# Side-chain changes in a minibinder against an HMG box protein

The target was the HMG box domain-containing protein of Pomacea canaliculata.

Target sequence: MAYKLLAEEEYQDYKQKFLVFLDGLSEEEKAQLHDERLKMARHDRLRDKQELYDLGKPKRPPNGYMAFVRSSLHERGDVPMKQFMKELADCWRNIPKEEKEIYEEDARIEREKYKKELEEWEKKMIEIGREDVVRKSSFVKAKRT

Starting binder sequence: MVLDDESDFEMLADEILDIGDDTDDPDVDYPDVVVAAYSGDPEHLSPSSRRFLRRIMRALRRR

Structure prediction before any mutation:
């Protein structure tokens, strides 16, 4: 009882100190703190995805534009990403239609393969009692039939 | 909420693909969505692209 009350008092003290800390930050410091939290969330998300890949979940293939961007990243050099993305968007809009269709057709083929692999993987997950990792839309569709 | 390097693109791309699988909206302009994600300026996006970007950025904040 006494140690539980003490832990709650320490938690409330922590919250108050954190609020005071936030009040003391400049706008630049607040922006930097937010950016660091976003990067930490990215790391946690990658760890959760790794569990699914360890279970055999197929990886999502890129769409045509994203494949174009990935193939172009090595050309960025010292250009800031913000500006480079604008340049790539302009390039994609001006790319010859025949070249664009190569990217789009490849993406379409890979996406159809992925859809089949994902359906097979989800059936396996249901069979082993891991319905928690299956898409809700797939579960709803299966129940309706 | 500042995207600034190439590894941030991979995280953005994963979310675009995840959300795109559940939504098949032909009015979404993927180049504009990516540019707006990096610029932080959605002002010139179509309604469909703005909605899509909003969903992506919300998902990037969640854990």
């Amino acid at each position: 009882m006494a140690y539980k009350l003490l832990a709650e008092e320490e938690y409330q003290d922590y919250k108050q100190k954190f609020l005071v800390f936030l009040d003391g930050l400049s706008e630049e410091e607040k922006a930097q703190l937010h950016d660091e939290r976003l990067k930490m969330a990215r790391h946690d998300r990658l760890r959760d995805k790794q569990e699914l890949y360890d279970l055999g979940k197929p990886k999502r293939p890129p769409n045509g534009y994203m494949a174009f961007v990935r193939s172009s990243l090595h050309e960025r050099g010292d250009v800031p990403m913000k500006q480079f993305m604008k340049e790539l968007a302009d390039c994609w809009r001006n790319i010859p239609k025949e070249e664009k269709e190569i990217y789009e057709e490849d993406a379409r083929i890979e996406r159809e393969k992925y859809k089949k692999e994902l359906e097979e993987w989800e059936k396996k997950m249901i069979e082993i009692g891991r319905e928690d990792v299956v898409r809700k839309s797939s579960f709803v569709k299966a129940k309706r039939t | 909420m500042v995207l600034d390097d190439e590894s941030d693109f991979e995280m953005l791309a994963d979310e675009i693909l995840d959300i795109g699988d559940d939504t098949d909206d032909p009015d979404v302009d993927y180049p504009d969505v990516v540019v707006a994600a990096y610029s932080g300026d959605p002002e010139h996006l179509s309604p469909s692209s703005r909605r899509f970007l909003r969903r992506i950025m919300r998902a990037l904040r969640r854990r």

Every structure described here, like every gain, loss or neutral effect, was estimated by computation rather than measured.

## Design 1: serine in place of Asp4, arginine in place of Ala13, valine in place of Pro31

In the starting binder, loop residue Asp4 grazed target Met81, and Ala13 in helix 1 grazed target Met66 and Arg70. Pro31 in helix 2 rested on target Tyr65 and Ala89. The calculation was indifferent to the changes, so the start remained the running best. Val31 additionally reached target Arg93. Arg13 lay against target Met66, a gain possibly offset by repulsion from target Arg70.

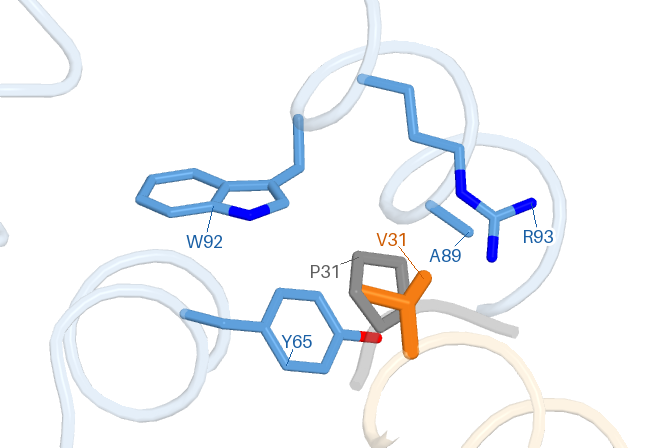
Valine (orange) in place of Pro31 (gray), with target Tyr65, Ala89, Trp92 and Arg93 (blue). Here and below, any dashes link polar atoms that lie close in one sampled model; some don't hold up in repeat predictions, and the text doesn't count them.

## Design 2: phenylalanine in place of Glu10, glutamate in place of Asp18

In helix 1, Glu10 formed a salt bridge with target Arg70, and Asp18 with target Arg45 and Arg60. The design was neither favored nor disfavored and was set aside. The binder shifted, with Phe10 against target Val69, Arg70 and Leu73, and Glu18 paired with target Lys49. New packing may have balanced lost charge pairs.

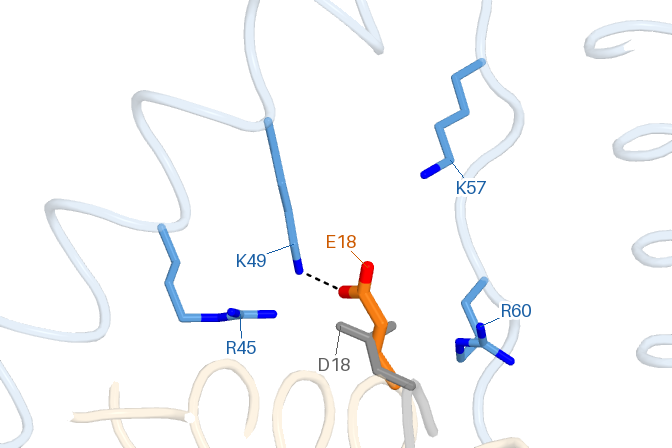
Glutamate in place of Asp18, with target Arg45, Lys49 and Arg60.

## Design 3: asparagine in place of Asp8, threonine in place of Val34, methionine in place of Val35

Asp8 in helix 1 had no steady partner, while the two helix 2 valines together covered target Tyr65, Met85 and Lys86. The calculation strongly disfavored this design and could not place it reliably. Polar threonine or longer methionine may have disrupted the nonpolar fit.

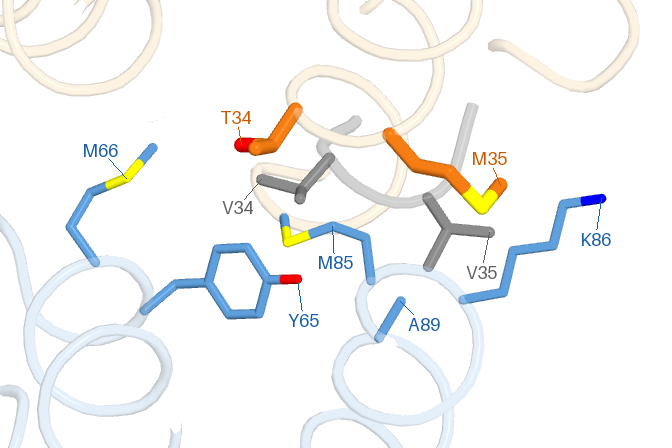
Threonine in place of Val34 and methionine in place of Val35, with target Tyr65, Met85 and Lys86.

## Design 4: serine in place of Asp5, glutamate in place of Asp21

Loop residue Asp5 brushed target Met81, and Asp21 in helix 1 formed salt bridges with target Arg60 and Arg111. Favored by the calculation, this design became the running best. Ser5 still brushed the same methionine, while Glu21 lay against target Arg60 without either salt bridge. These contacts did not explain the gain.

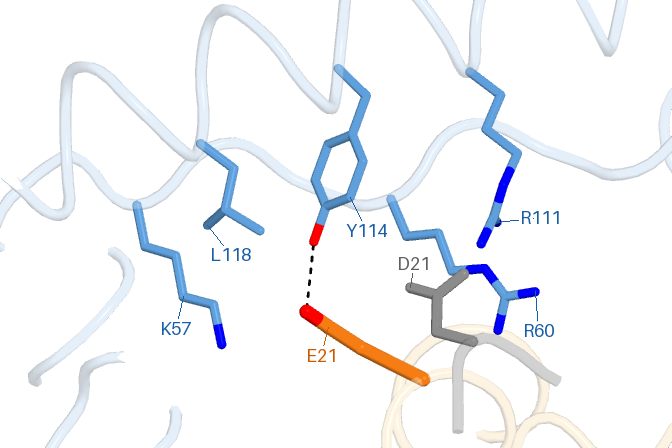
Glutamate in place of Asp21, with target Lys57, Arg60, Arg111 and Tyr114.

## Design 5: glutamine in place of Asp18, tyrosine in place of Pro31, valine in place of Arg62

In the running best, Asp18 paired with target Lys49, Pro31 sat against target Tyr65, Ala89 and Trp92, and Arg62 in helix 3 grazed target Leu46. The combination was strongly disfavored, and no dependable complex emerged. Crowding by tyrosine and the lost charge pair were both plausible causes.

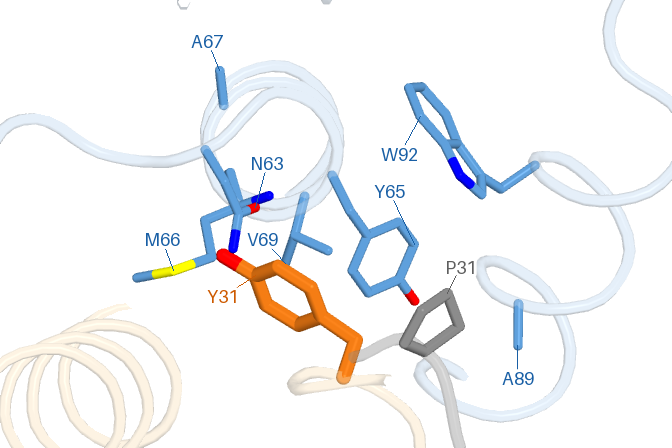
Tyrosine in place of Pro31, overlaid on the earlier pose, with target Tyr65, Ala89 and Trp92.

## Design 6: proline in place of Glu10, phenylalanine in place of Asp24, aspartate in place of Ser39

Glu10 paired with target Arg70, loop residue Asp24 had no lasting contact, and Ser39 in helix 2 skimmed target Lys82. The calculation heavily disfavored the design and left its placement uncertain. Proline, lacking a backbone amide hydrogen, may have distorted helix 1, although its effect was not isolated.

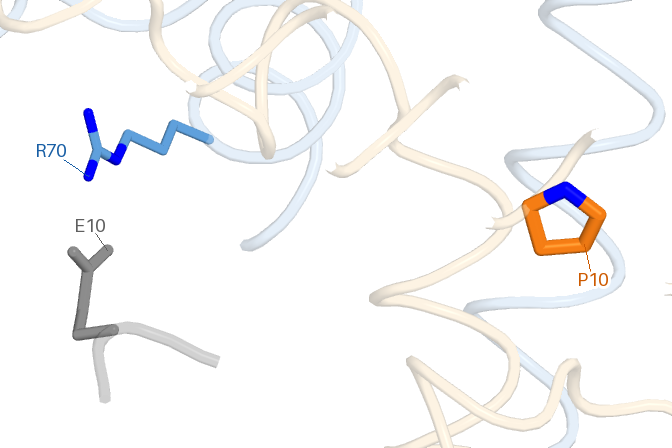
Proline in place of Glu10, overlaid on the earlier pose, with target Arg70.

## Design 7: glutamate in place of both Gly20 and Arg63

Neither Gly20 in helix 1 nor the terminal Arg63 steadily touched the target. The calculation favored the pair, and both changes were carried forward. Glu20 hydrogen-bonded to target Asn63, binder Glu63 grazed target Leu38, and binder Tyr30 settled against target Tyr65. The hydrogen bond, a steadier helix or added negative charge facing a basic surface could each have helped.

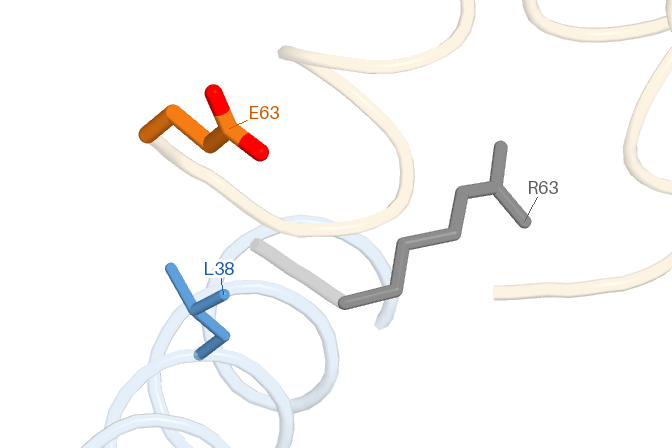
Glutamate in place of Arg63, with target Leu38 and the earlier binder overlaid on the new pose.

## Design 8: lysine in place of Glu10, tryptophan in place of Tyr30

Glu10 paired with target Arg70, and Tyr30 in helix 2 lay against target Asn63 and Tyr65. This design was disfavored. Trp30 kept both neighbors, but Lys10 found no stable partner. Because Design 2 had tolerated losing this salt bridge, charge repulsion or tryptophan's bulk may have contributed.

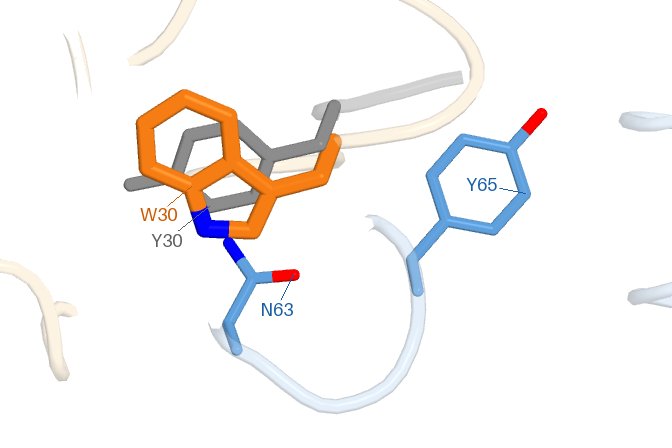
Tryptophan in place of Tyr30, with target Asn63 and Tyr65.

## Design 9: alanine in place of both Leu17 and Arg62, phenylalanine in place of Asp18

Leu17 in helix 1 contacted target Arg60 and Pro61, Asp18 paired with target Lys49, and Arg62 now rested on target Leu38 and Ala41. The design was favored and became the running best. Ala17 retained only target Arg60 and Ala62 lost contact, but Phe18 spread across target Arg45, Leu46, Lys49 and Leu52, while binder Asp14 took over the salt bridge. The leucines and the long aliphatic stems of arginine and lysine probably suited an aromatic ring, though no change was tested alone.

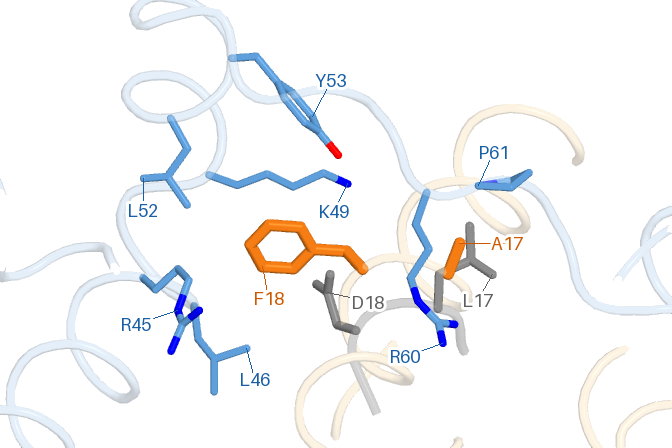
Phenylalanine in place of Asp18 and alanine in place of Leu17, with target Arg45, Leu46, Lys49, Leu52 and Arg60.

## Design 10: isoleucine in place of Leu12, arginine in place of Glu15, glycine in place of Glu20

Along helix 1, Leu12 touched target Met66, Glu15 paired with target Lys49, and Glu20 engaged target Arg60, Arg111 and Asn63. The calculation strongly disfavored the changes. In a shifted pose, Ile12 lost contact, Arg15 merely grazed target Lys49, and Gly20 made only a backbone hydrogen bond to target Arg60. Removing acids from this basic surface was a likely cost.

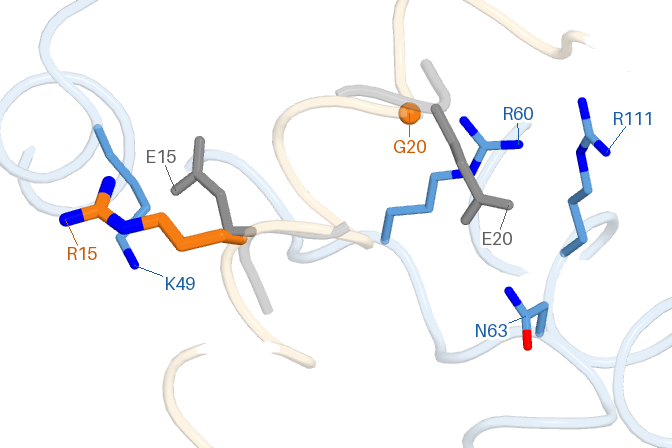
Glycine in place of Glu20 and arginine in place of Glu15, with target Lys49, Arg60, Asn63 and Arg111.

## Design 11: glutamate in place of Asp4, methionine in place of Asp29

Both residues lay in loops, Asp4 brushing target Met81 and Asp29 pairing with target Arg93. The result was neutral, and the running best stood. Glu4 behaved like its predecessor and Met29 had no steady contact, suggesting that this salt bridge was dispensable.

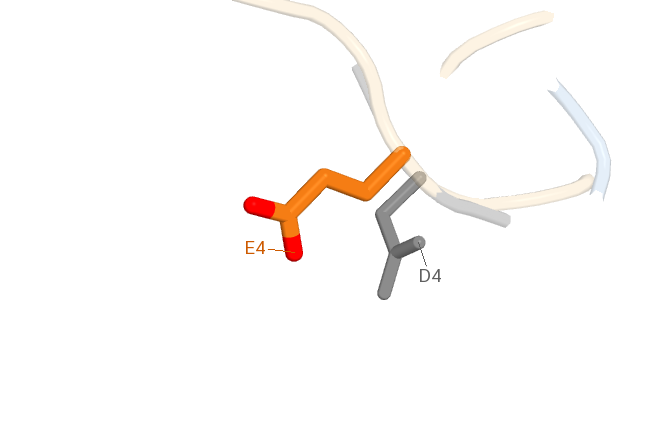
Glutamate in place of Asp4, with no target residue near enough to draw.

## Design 12: tryptophan in place of Glu6, tyrosine in place of both Asp14 and Ser39

In helix 1, Glu6 paired with target Arg76 and touched target Met81, while Asp14 paired with target Lys49. Ser39 skimmed target Lys82. Strongly disfavored by the calculation, the design had no trustworthy placement. Two lost acids or three bulky rings could have been responsible.

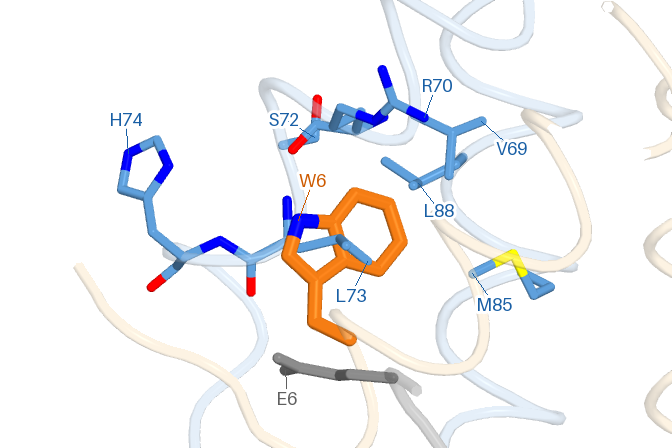
Tryptophan in place of Glu6, overlaid on the earlier pose, with target Val69, Arg70, Leu73 and Met85.

## Design 13: methionine in place of Glu21, valine in place of Pro31

Glu21 now paired with target Lys57 and lay against target Arg60 and Tyr114, hydrogen-bonding to the latter. Pro31 rested on target Tyr65 and Ala89. The design was heavily disfavored. Met21 made only a backbone hydrogen bond to target Arg60, Val31 added target Arg93, and binder Tyr30 and Val35 lost their packing. Since Design 1 had tolerated Val31, losing the glutamate seemed the likelier cause.

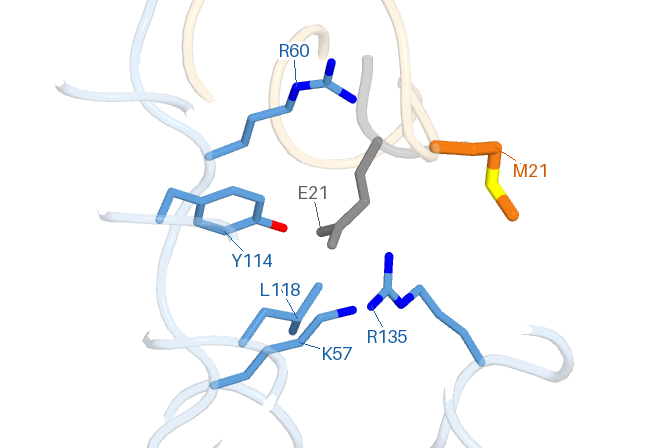
Methionine in place of Glu21, with target Lys57, Arg60 and Tyr114.

## Design 14: aspartate in place of Glu15, methionine in place of Phe18

Glu15 paired with target Lys49, and Phe18 covered target Arg45, Leu46, Lys49 and Leu52. The calculation disfavored these changes. Asp15 kept its salt bridge, but Met18 scarcely reached that lysine, and binder Asp14 and Glu21 lost their bridges. Flexible methionine apparently could not replace the ring's broad face.

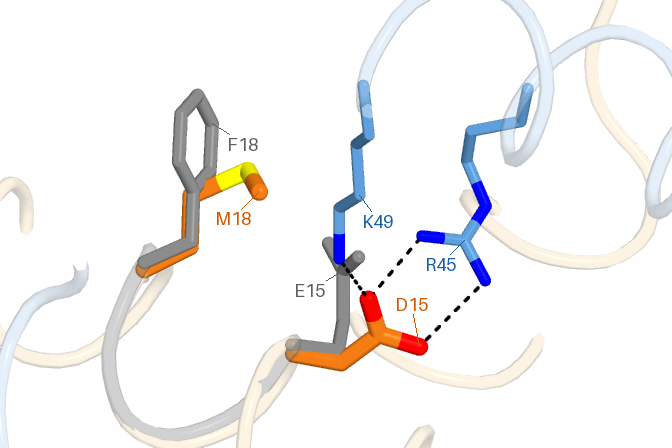
Methionine in place of Phe18 and aspartate in place of Glu15, with target Arg45 and Lys49 and the earlier binder overlaid on the new pose.

## Design 15: tryptophan in place of both Ile16 and Ser39

Ile16 in helix 1 sat against target Met66, and Ser39 skimmed target Lys82. The pair was disfavored. Trp16 retained its neighbor, and Trp39 reached target Lys82 and Lys86, hydrogen-bonding to the former's backbone. However, binder Glu20 and Glu21 lost polar contacts, which may have outweighed the added packing.

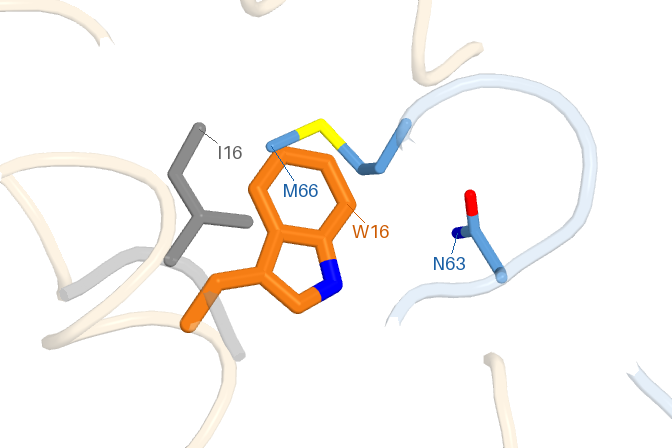
Tryptophan in place of Ile16, with target Asn63 and Met66.

## Design 16: tryptophan in place of Leu12, phenylalanine in place of Tyr30, leucine in place of Pro31

Leu12 touched target Met66, Tyr30 target Tyr65, and Pro31 target Tyr65 and Ala89. The calculation disfavored this design by a wide margin. Leu31 added target Trp92 and Arg93, but Trp12 lost contact, Phe30 kept only glancing ones, and binder Glu20 released target Asn63 and Arg111. The larger side chains may have unseated their neighbors.

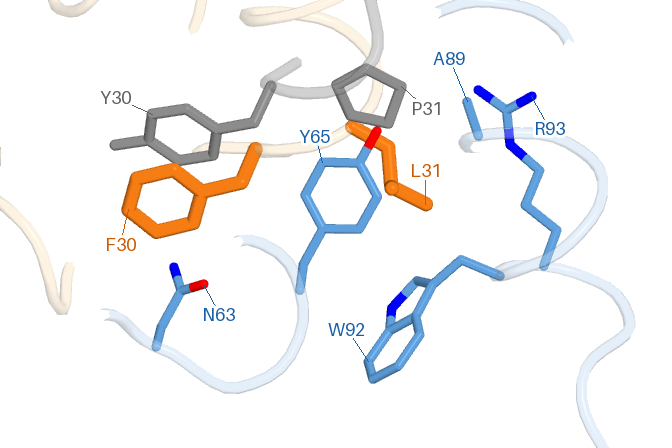
Leucine in place of Pro31 and phenylalanine in place of Tyr30, with target Tyr65, Ala89, Trp92 and Arg93.

## Design 17: glutamine in place of Glu21, arginine in place of Tyr38

Glu21 engaged target Lys57, Arg60 and Tyr114, while Tyr38 in helix 2 lay across target Met81, Lys82 and Met85. The design was strongly disfavored. Gln21 lost only the salt bridge and Arg38 kept the same neighbors, but binder Glu6 released target Arg76 and Met81. Both changes made the binder less negative, which probably suited this basic site poorly.

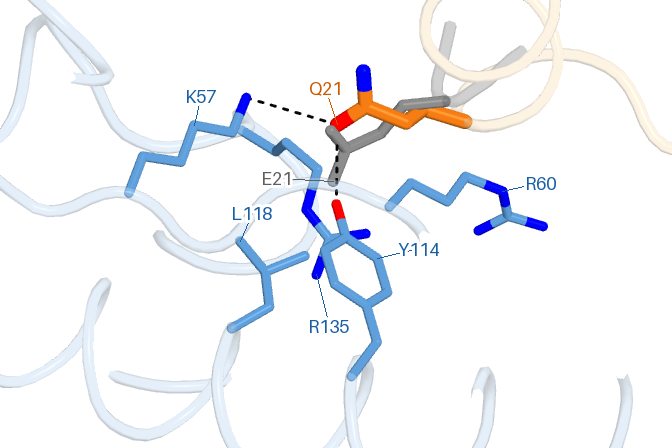
Glutamine in place of Glu21, with target Lys57, Arg60 and Tyr114.

## The final design and what the predictions favored

Design 9 was the overall best, strongly favored over the start and with a confidently predicted interface. It carried Ser5, Ala17, Phe18, Glu20, Glu21, Ala62 and Glu63.

Final binder sequence: MVLDSESDFEMLADEIAFIEEDTDDPDVDYPDVVVAAYSGDPEHLSPSSRRFLRRIMRALRAE

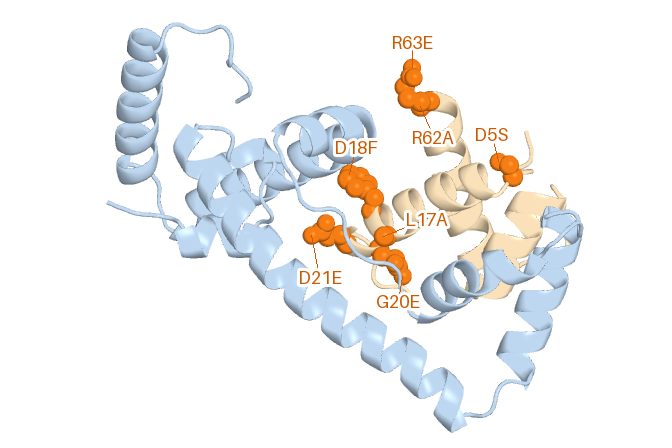
The final complex, with the target pale blue, the binder pale orange and side chains differing from the start as orange spheres.

The predictions favored an acidic binder with well-fitted nonpolar contacts. In helix 1, that meant an aromatic ring at position 18 against target Leu46 and Leu52, and glutamates at 20 and 21 facing target Lys57, Arg60, Asn63, Arg111 and Tyr114. Acids at 6, 10, 14 and 15 complemented target Arg76, Arg70 and Lys49, while binder Phe9, Leu12 and Ile16 gathered around target Met66. In helix 2, compact side chains at 31, 34 and 35 and tyrosines at 30 and 38 covered the surface around target Tyr65 and Met85.

The calculation disfavored designs that removed the acid at 20 or 21, replaced Phe18 with methionine, put positive charge at 10, 15 or 38, placed proline within helix 1, or added bulky side chains at 6, 12, 16 or 31. Because changes always came in groups, each of these positional preferences remained an inference.